Scientist: The target is an acyl-CoA synthetase from Vibrio, possibly just one domain of it: MNALSLIVTGLALSSTLSYASSFKEATTHQRAQFVTDSVSSEAKAEDLANKFVAEMYEKDSLALSQKLPTRHRRADKRTFEITSTSVHYKTELRHGGVPAVQGVIDVKYTYTYRAKK

The starting design is a 75-residue minibinder: QVHFEVDPSFNERQLNNYIYRTFARAQRRDPELALEFRDDMRRRFPDDEKVQRILDILVELLYERIREEERRRRQ

Computed backbone of the complex, before any changes:
């Protein structure tokens, strides 16, 4: 009777310890790209890109998690953070030589997630 | 008076990112702090047309948000 009770108690302690060590936090570094609407000049494309970047930096972590790709199941949506942005422009000549310009916005960001050990 | 530190070695991209981030952080605390930051950046970079345009856009967006919040309070 007492020996059986000790065995059951030992198993419960082992289960508790195993549960406590199941996960570790990790930080991931991610990139995403956005493209502005096509406009007739680089200056107009720059204005669009500047507004987009400003709005991105104004977002809290949860709003960022809704806009930026989440590539891990156990991602912590409260830890999203932009680390940098950069902008370059693509110009296309349309029929008749009319320029069409887009801003290309590269966003680097981080978040933490829980990984299985 | 609030003091904003700018790393003198920033390239254009780093400076722009610093401005976006710092303005956003300031306005979360106090919209007036964000406007003080705008004034400081205008003083430091008076001839940088890209910086001036970014600052104009940031202030425009700030006032749009204030106006939008006022509309919600009236509903």
């Amino acid at each position: 009777m007492n020996a059986l009770s000790l065995i059951v108690t030992g198993l419960a302690l082992s289960s508790t310890l195993s549960y406590a060590s199941s996960f570790k936090e990790a930080t991931t570094h991610q990139r995403a790209q956005f493209v502005t609407d096509s406009v007739s000049s680089e200056a107009k494309a720059e204005d669009l890109a500047n507004k987009f970047v400003a709005e991105m930096y104004e977002k809290d972590s949860l709003a960022l998690s809704q806009k930026l790709p989440t590539r891990h199941r156990r991602a912590d949506k409260r830890t999203f953070e932009i680390t940098s942005t950069s902008v370059h422009y693509k110009t296309e000549l349309r029929h008749g030589g009319v320029p069409a310009v887009q801003g290309v916005i590269d966003v680097k960001y981080t978040y933490t997630y829980r990984a299985k050990k | 008076q609030v003091h904003f530190e700018v790393d003198p070695s920033f390239n254009e991209r780093q400076l722009n990112n610093y401005i976006y981030r710092t303005f956003a952080r300031a306005q979360r605390r106090d919209p007036e702090l964000a406007l003080e930051f705008r004034d400081d950046m205008r003083r430091r970079f008076p001839d940088d047309e890209k910086v001036q345009r970014i600052l104009d856009i940031l202030v425009e967006l700030l006032y749009e948000r204030i106006r939008e919040e006022e509309r919600r309070r009236r509903q």

How does it sit?

Colleague: Every structure and binding change here is computed, not measured. The binder's helices 1 and 3 lie against a target helix and a neighbouring strand. From helix 1, R13 and N17 meet the strand around target T85, while Y20, R21 and A24 gather around target Y57. From helix 3, I57 and L58 rest on the target helix, and R53 and R65 form salt bridges with target D47 and E58 respectively.

Scientist: How does Y20F/R28K/I54S in the binder look for binding?

Colleague: Unremarkable, with predicted binding about unchanged, so the starting design remains the incumbent. F20 loses tyrosine's hydrogen bond to target N50 but keeps its ring against target V53, A54 and Y57. K28 bonds to the backbone of target E58 instead of Y57, and binder position 54 only grazes the target either way.

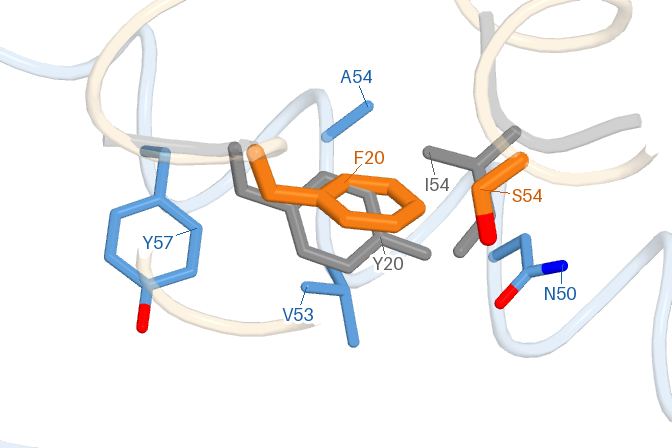
Y20F and I54S beside target N50, V53, A54 and Y57, with old side chains gray, new ones orange and target residues blue. Dashes in these pictures mark polar contacts in a single prediction; the text goes by what most predictions agree on, which may be fewer bonds.

Scientist: What verdict would you give R13T?

Colleague: Favourable; predicted binding goes up, and this candidate becomes the incumbent. Arginine lies against target T85 and S86, whereas threonine hardly reaches them, so the contacts don't explain the gain. Perhaps a long, positive side chain is a burden beside this strand.

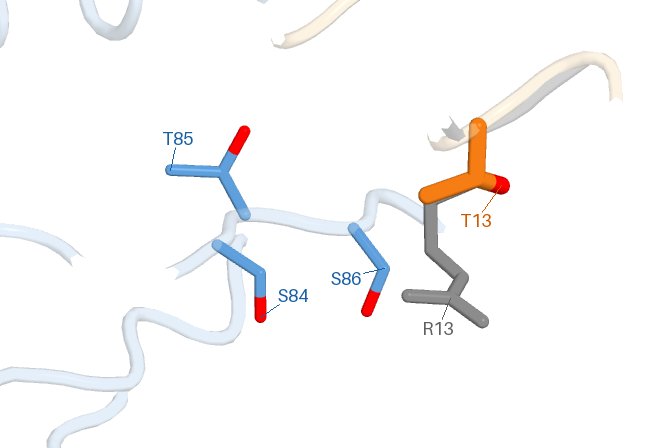
R13T beside target S84, T85 and S86.

Scientist: Would Y20F/Q27R/K50S help or hurt the interaction?

Colleague: Help, by the prediction, and all three are carried forward. F20 again gives up the hydrogen bond while keeping the ring contacts. R27 turns a hydrogen bond with target E58 into a salt bridge, and S50, like the lysine, only skims target E46. Binder R53 also gains a salt bridge to target E46 and a bond to the backbone of A43. No single mutation can take the credit.

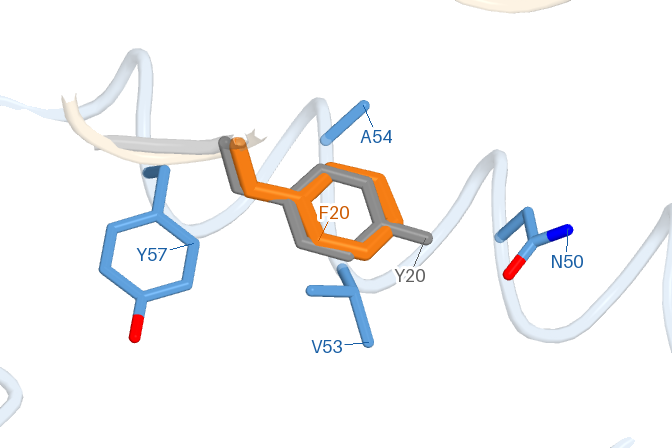
Y20F beside target N50, V53, A54 and Y57.

Scientist: How does I57L look?

Colleague: Much the same in predicted binding, so the incumbent stands. Leucine covers target N50 and K51 as isoleucine does, although binder L58 loses touch with target A54. The exact branching here seems to matter little.

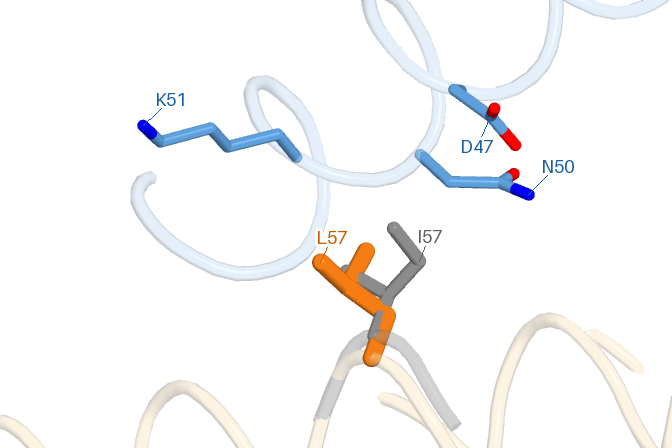
I57L beside target D47, N50 and K51.

Scientist: Your verdict on T13E/D48N/I57T?

Colleague: Favourable; computed binding rises, and this is the new incumbent. E13 still rests against target S86, N48 is in a loop with no lasting target contact, and T57 still meets target N50 and K51. A small polar threonine may suit those polar neighbours, but the contacts are essentially unchanged and don't reveal which mutation matters.

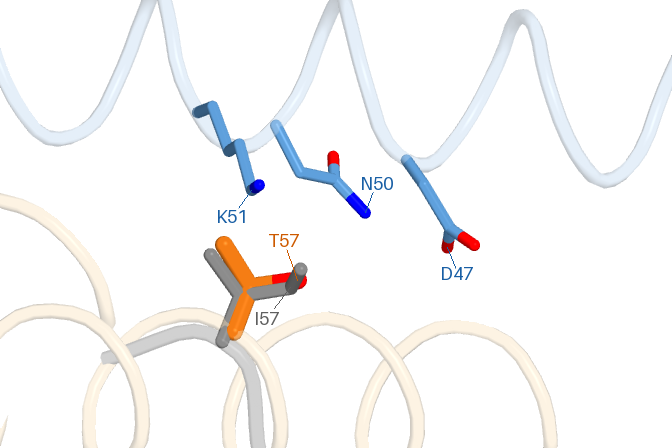
I57T beside target D47, N50 and K51.

Scientist: Would E13N/R21Y/A24P help or hurt?

Colleague: Hurt badly, the prediction says, and the candidate is dropped. It has no reliable placement on the target, so I can't describe new contacts. In the incumbent, R21 bonds to the backbone of target I82 and T83, and A24 nestles against target Y57 and E58. Proline lacks the backbone NH a helix needs, making A24P a natural suspect, though it isn't isolated.

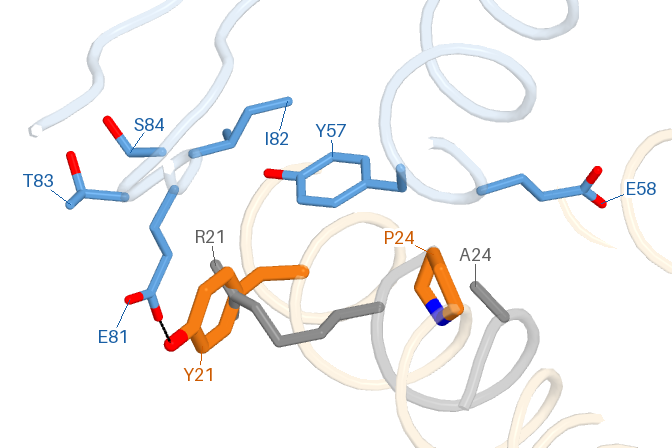
R21Y and A24P with target Y57, E58 and E81 to S84.

Scientist: How does N17A/R21F/R53K look for binding?

Colleague: Poor; predicted binding deteriorates, so we keep the incumbent. A17 cannot make asparagine's hydrogen bonds to target Y57 and T85. F21 stays against target Y57 but lets go of the strand backbone. K53 keeps the salt bridge to target E46 while losing D47 and A43. Polar anchors go on both helices, and any of those losses could contribute.

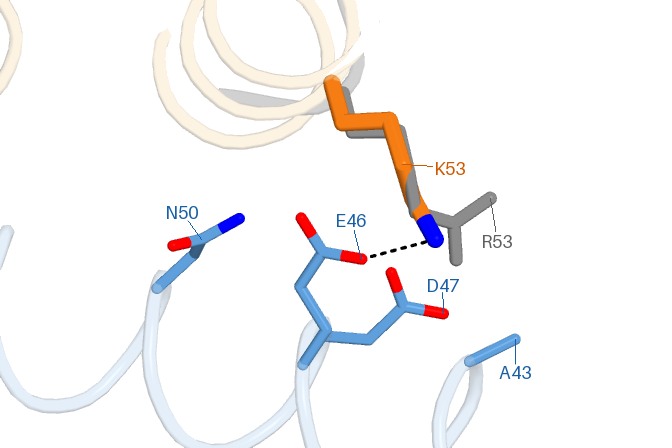
R53K beside target A43, E46, D47 and N50.

Scientist: What's the verdict on R27S/D30S/E49P?

Colleague: Neutral; modelled binding is flat, and the incumbent stays. S27 gives up the salt bridge to target E58, but binder R65 forms one instead, which may compensate. Binder positions 30 and 49 have no persistent target contact before or after. This proline sits near the start of helix 3, where proline is generally easier to accommodate.

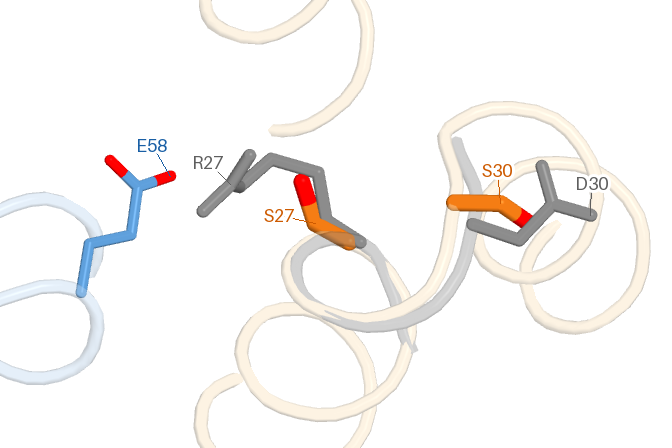
R27S and D30S, with target E58.

Scientist: Does F20V/L61R/R65Y help or hurt?

Colleague: It's predicted to hurt, and it isn't kept. V20 still touches target V53, A54 and Y57 but no longer reaches N50. R61 leaves target K51 for E55 and E58, forming a salt bridge with the latter, while Y65 loses contact. The binder also shifts on the target. Valine may underfill the ring's space, though the other mutations could equally drive the movement.

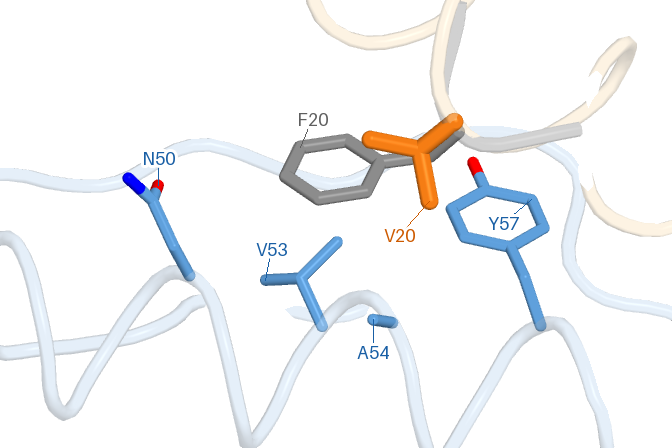
F20V beside target N50, V53, A54 and Y57.

Scientist: How does N17D/R53W/E60K look?

Colleague: Poor; computed binding falls, and the incumbent holds. D17 preserves asparagine's hydrogen bonds, but W53 merely leans on target D47, without arginine's salt bridges, and K60 loses the pairing with target K51. Binder R21 also releases the strand backbone. Lost charge pairing is a plausible cause, although the new charge at binder position 17 may cost something too.

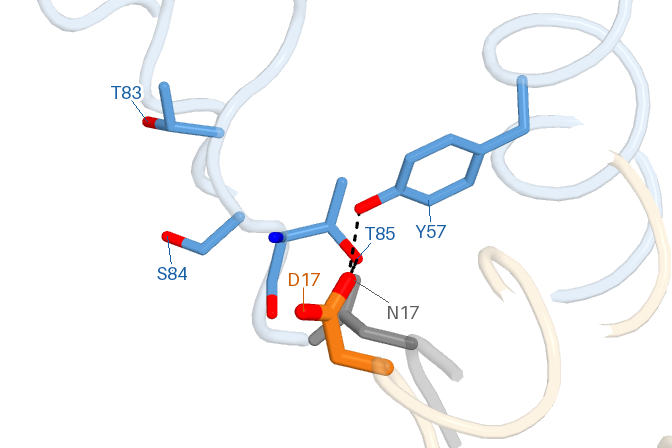
N17D beside target Y57, T83, S84 and T85.

Scientist: What verdict would you give R21Y alone?

Colleague: Neutral; predicted binding holds level, so R21 stays. Tyrosine keeps the contact with target Y57 and loses the bonds to the backbone of I82 and T83, while binder R28 gains one to the backbone of target E58. Those strand bonds therefore look dispensable, and R21Y alone doesn't account for the collapse of E13N/R21Y/A24P.

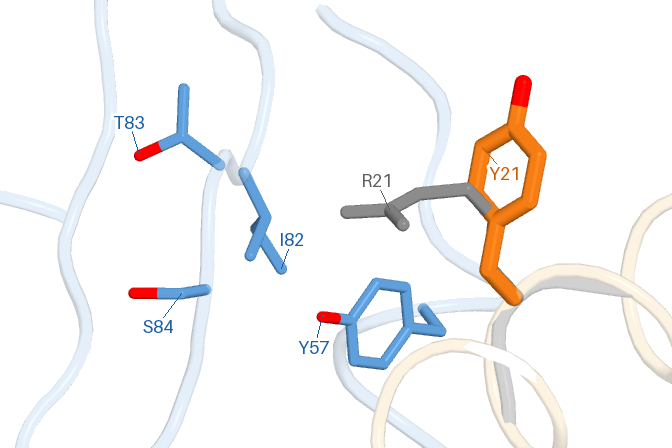
R21Y beside target Y57, I82, T83 and S84.

Scientist: Would N17L/R27K/R53K help or hurt?

Colleague: Hurt, with a large predicted loss, so it's set aside. Both lysines keep their salt bridges, K27 to target E58 and K53 to target E46 and D47. L17 touches target Y57 and S84, but cannot hydrogen bond to Y57 or T85. Binder L61 spreads further over the target helix, while A24 and R65 leave target E58. With the charge pairs intact, I suspect the leucine most, though that is an inference.

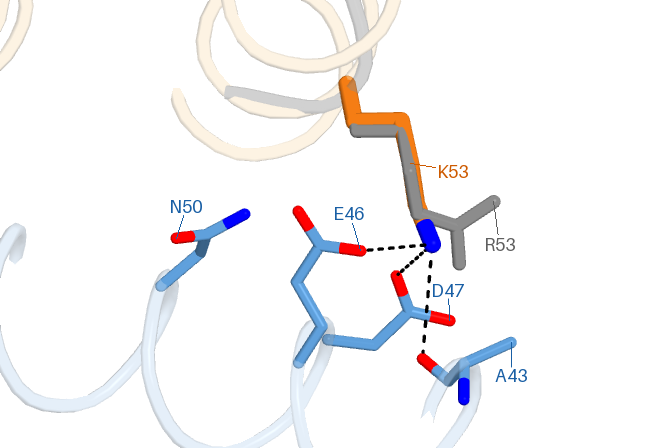
R53K beside target A43, E46, D47 and N50.

Scientist: How does F20Y look for binding?

Colleague: Unremarkable; predicted binding hardly moves, and F20 stays. The hydroxyl restores the hydrogen bond to target N50, and the ring covers V53, A54 and Y57 as before. Around target E58, binder R28 gains a backbone bond and A24 loses contact. The hydroxyl appears optional, which also suggests Y20F isn't the source of the earlier gain.

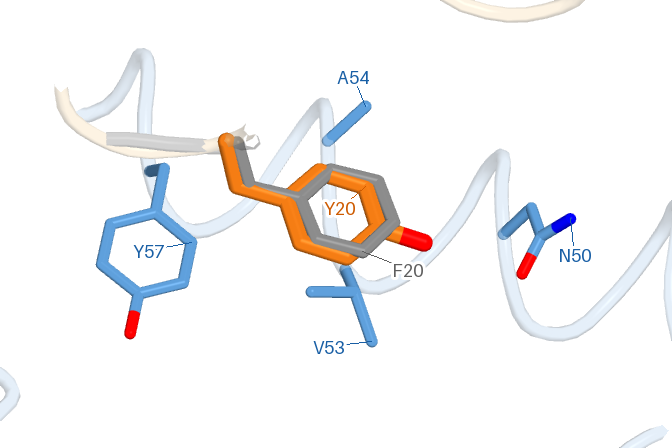
F20Y beside target N50, V53, A54 and Y57.

Scientist: Your verdict on F20L/R27L/R53D?

Colleague: Very unfavourable; predicted binding drops steeply, and the incumbent remains. No trustworthy bound arrangement emerges. The mutations remove the ring beside target Y57 and the charge that pairs with target E58, and put an acid where arginine faces target E46 and D47. Repulsion there is plausible, but can't be separated from the rest.

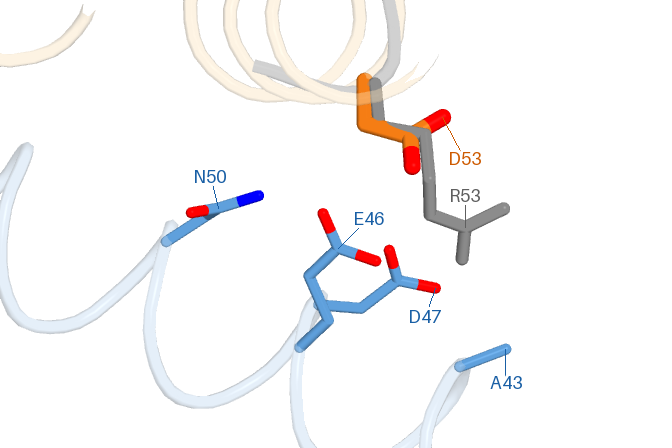
R53D laid onto the incumbent's pose, beside target A43, E46, D47 and N50.

Scientist: Would F20L/R53E/E60L help or hurt?

Colleague: Hurt severely, in the model, and it's discarded. Again the binder has no dependable position. L60 cannot form glutamate's salt bridge to target K51, and this candidate shares with the previous one both L20 and an acid at binder position 53. Either shared feature, or both, could be responsible.

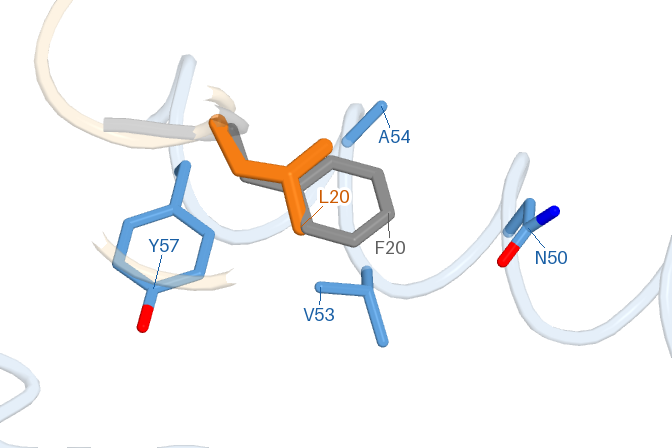
F20L with target N50, V53, A54 and Y57.

Scientist: How does F10W/R27Q/R65S look?

Colleague: Unremarkable, with computed binding about level and the incumbent unchanged. Binder position 10, in a loop, makes no lasting contact with either ring. Q27 only brushes target E58, and S65 leaves it. Since both arginines can go together, pairing with that glutamate seems to contribute little.

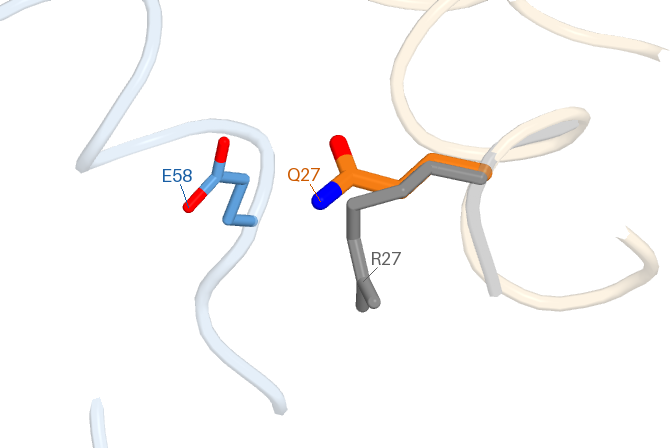
R27Q beside target E58.

Scientist: What's the verdict on N17S/A24R/R53N?

Colleague: Unfavourable; predicted binding goes down, so it isn't adopted. S17 keeps the bond to the backbone of target T85 but loses those to the Y57 and T85 side chains. N53 hydrogen bonds to target E46 in place of arginine's salt bridges. R24 adds a bond to the backbone of target Y57, and binder E13 now reaches target S84 and K108. Those additions apparently don't offset the losses.

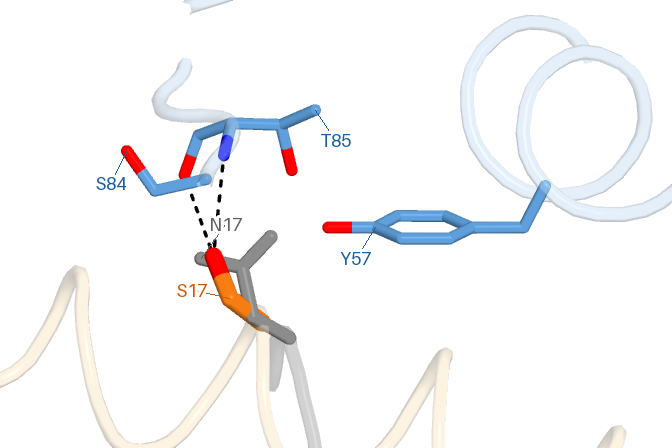
N17S beside target Y57, S84 and T85.

Scientist: Does E13T/Y18F/R65A help or hurt?

Colleague: Neither, really, as predicted; the incumbent stays. T13 only skims target T85 and S86, binder position 18 remains out of steady contact, and A65 gives up target E58. Threonine and glutamate seem similarly acceptable at binder position 13, so the earlier gain there may owe more to removing arginine than to what replaces it.

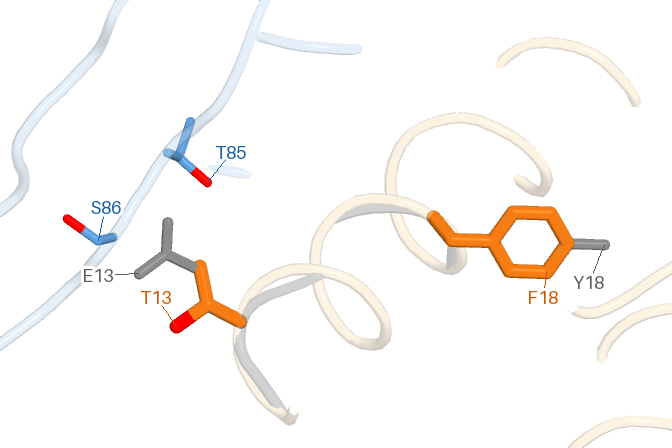
E13T and Y18F, with target T85 and S86.

Scientist: How does D30S/E60S/R65A look for binding?

Colleague: Little different in the prediction, so the incumbent is retained. S60 loses the salt bridge to target K51, A65 loses contact with target E58, and S30 stays clear of the target. The E60 bridge looks expendable, making its loss a less likely explanation for the setbacks involving E60K and E60L.

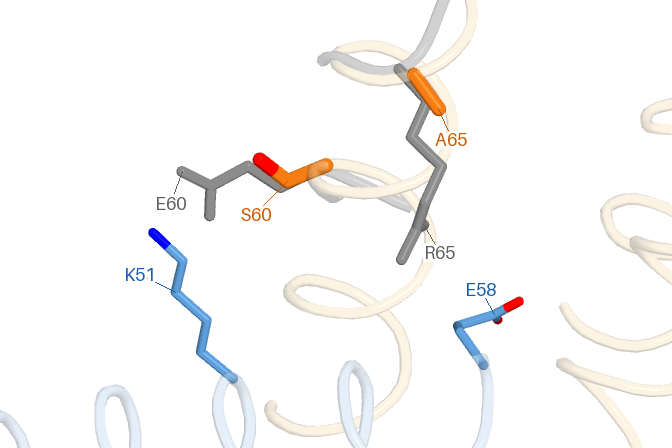
R65A and E60S beside target K51 and E58.

Scientist: Which design comes out best overall?

Colleague: The one carrying R13E/Y20F/Q27R/D48N/K50S/I57T. It has a confidently modelled interface and is predicted to bind far better than the start: QVHFEVDPSFNEEQLNNYIFRTFARARRRDPELALEFRDDMRRRFPDNESVQRILDTLVELLYERIREEERRRRQ

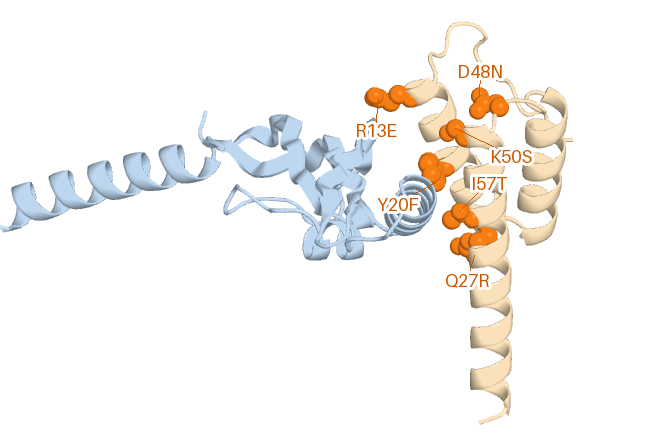
The whole final complex, with the target pale blue, the binder pale orange and side chains that differ from the start as orange spheres.

Scientist: So what does this target want from a binder?

Colleague: The predictions favour three anchors. Binder position 17 suits asparagine, whose amide links target Y57 and T85. Position 20 suits an aromatic ring, phenylalanine or tyrosine, over target V53, A54 and Y57. Position 53 suits arginine, spanning the acidic target pair E46 and D47. Every candidate that replaces N17 or R53, or removes the ring, fares worse. All of those carry several mutations, though, and N17 never changes without R53, so their separate contributions remain uncertain.

Around those anchors, the predictions favour threonine or glutamate over arginine at binder position 13. The best design also has threonine at 57, against target N50 and K51, and alanine at 24, against target Y57 and E58. Binder position 21 accepts tyrosine, and the charged residues at 27, 60 and 65 look optional despite their salt bridges. The choices to avoid, as far as the predictions can separate them, are a nonpolar side chain at 17, a smaller aliphatic one at 20, an acid at 53 and proline within helix 1.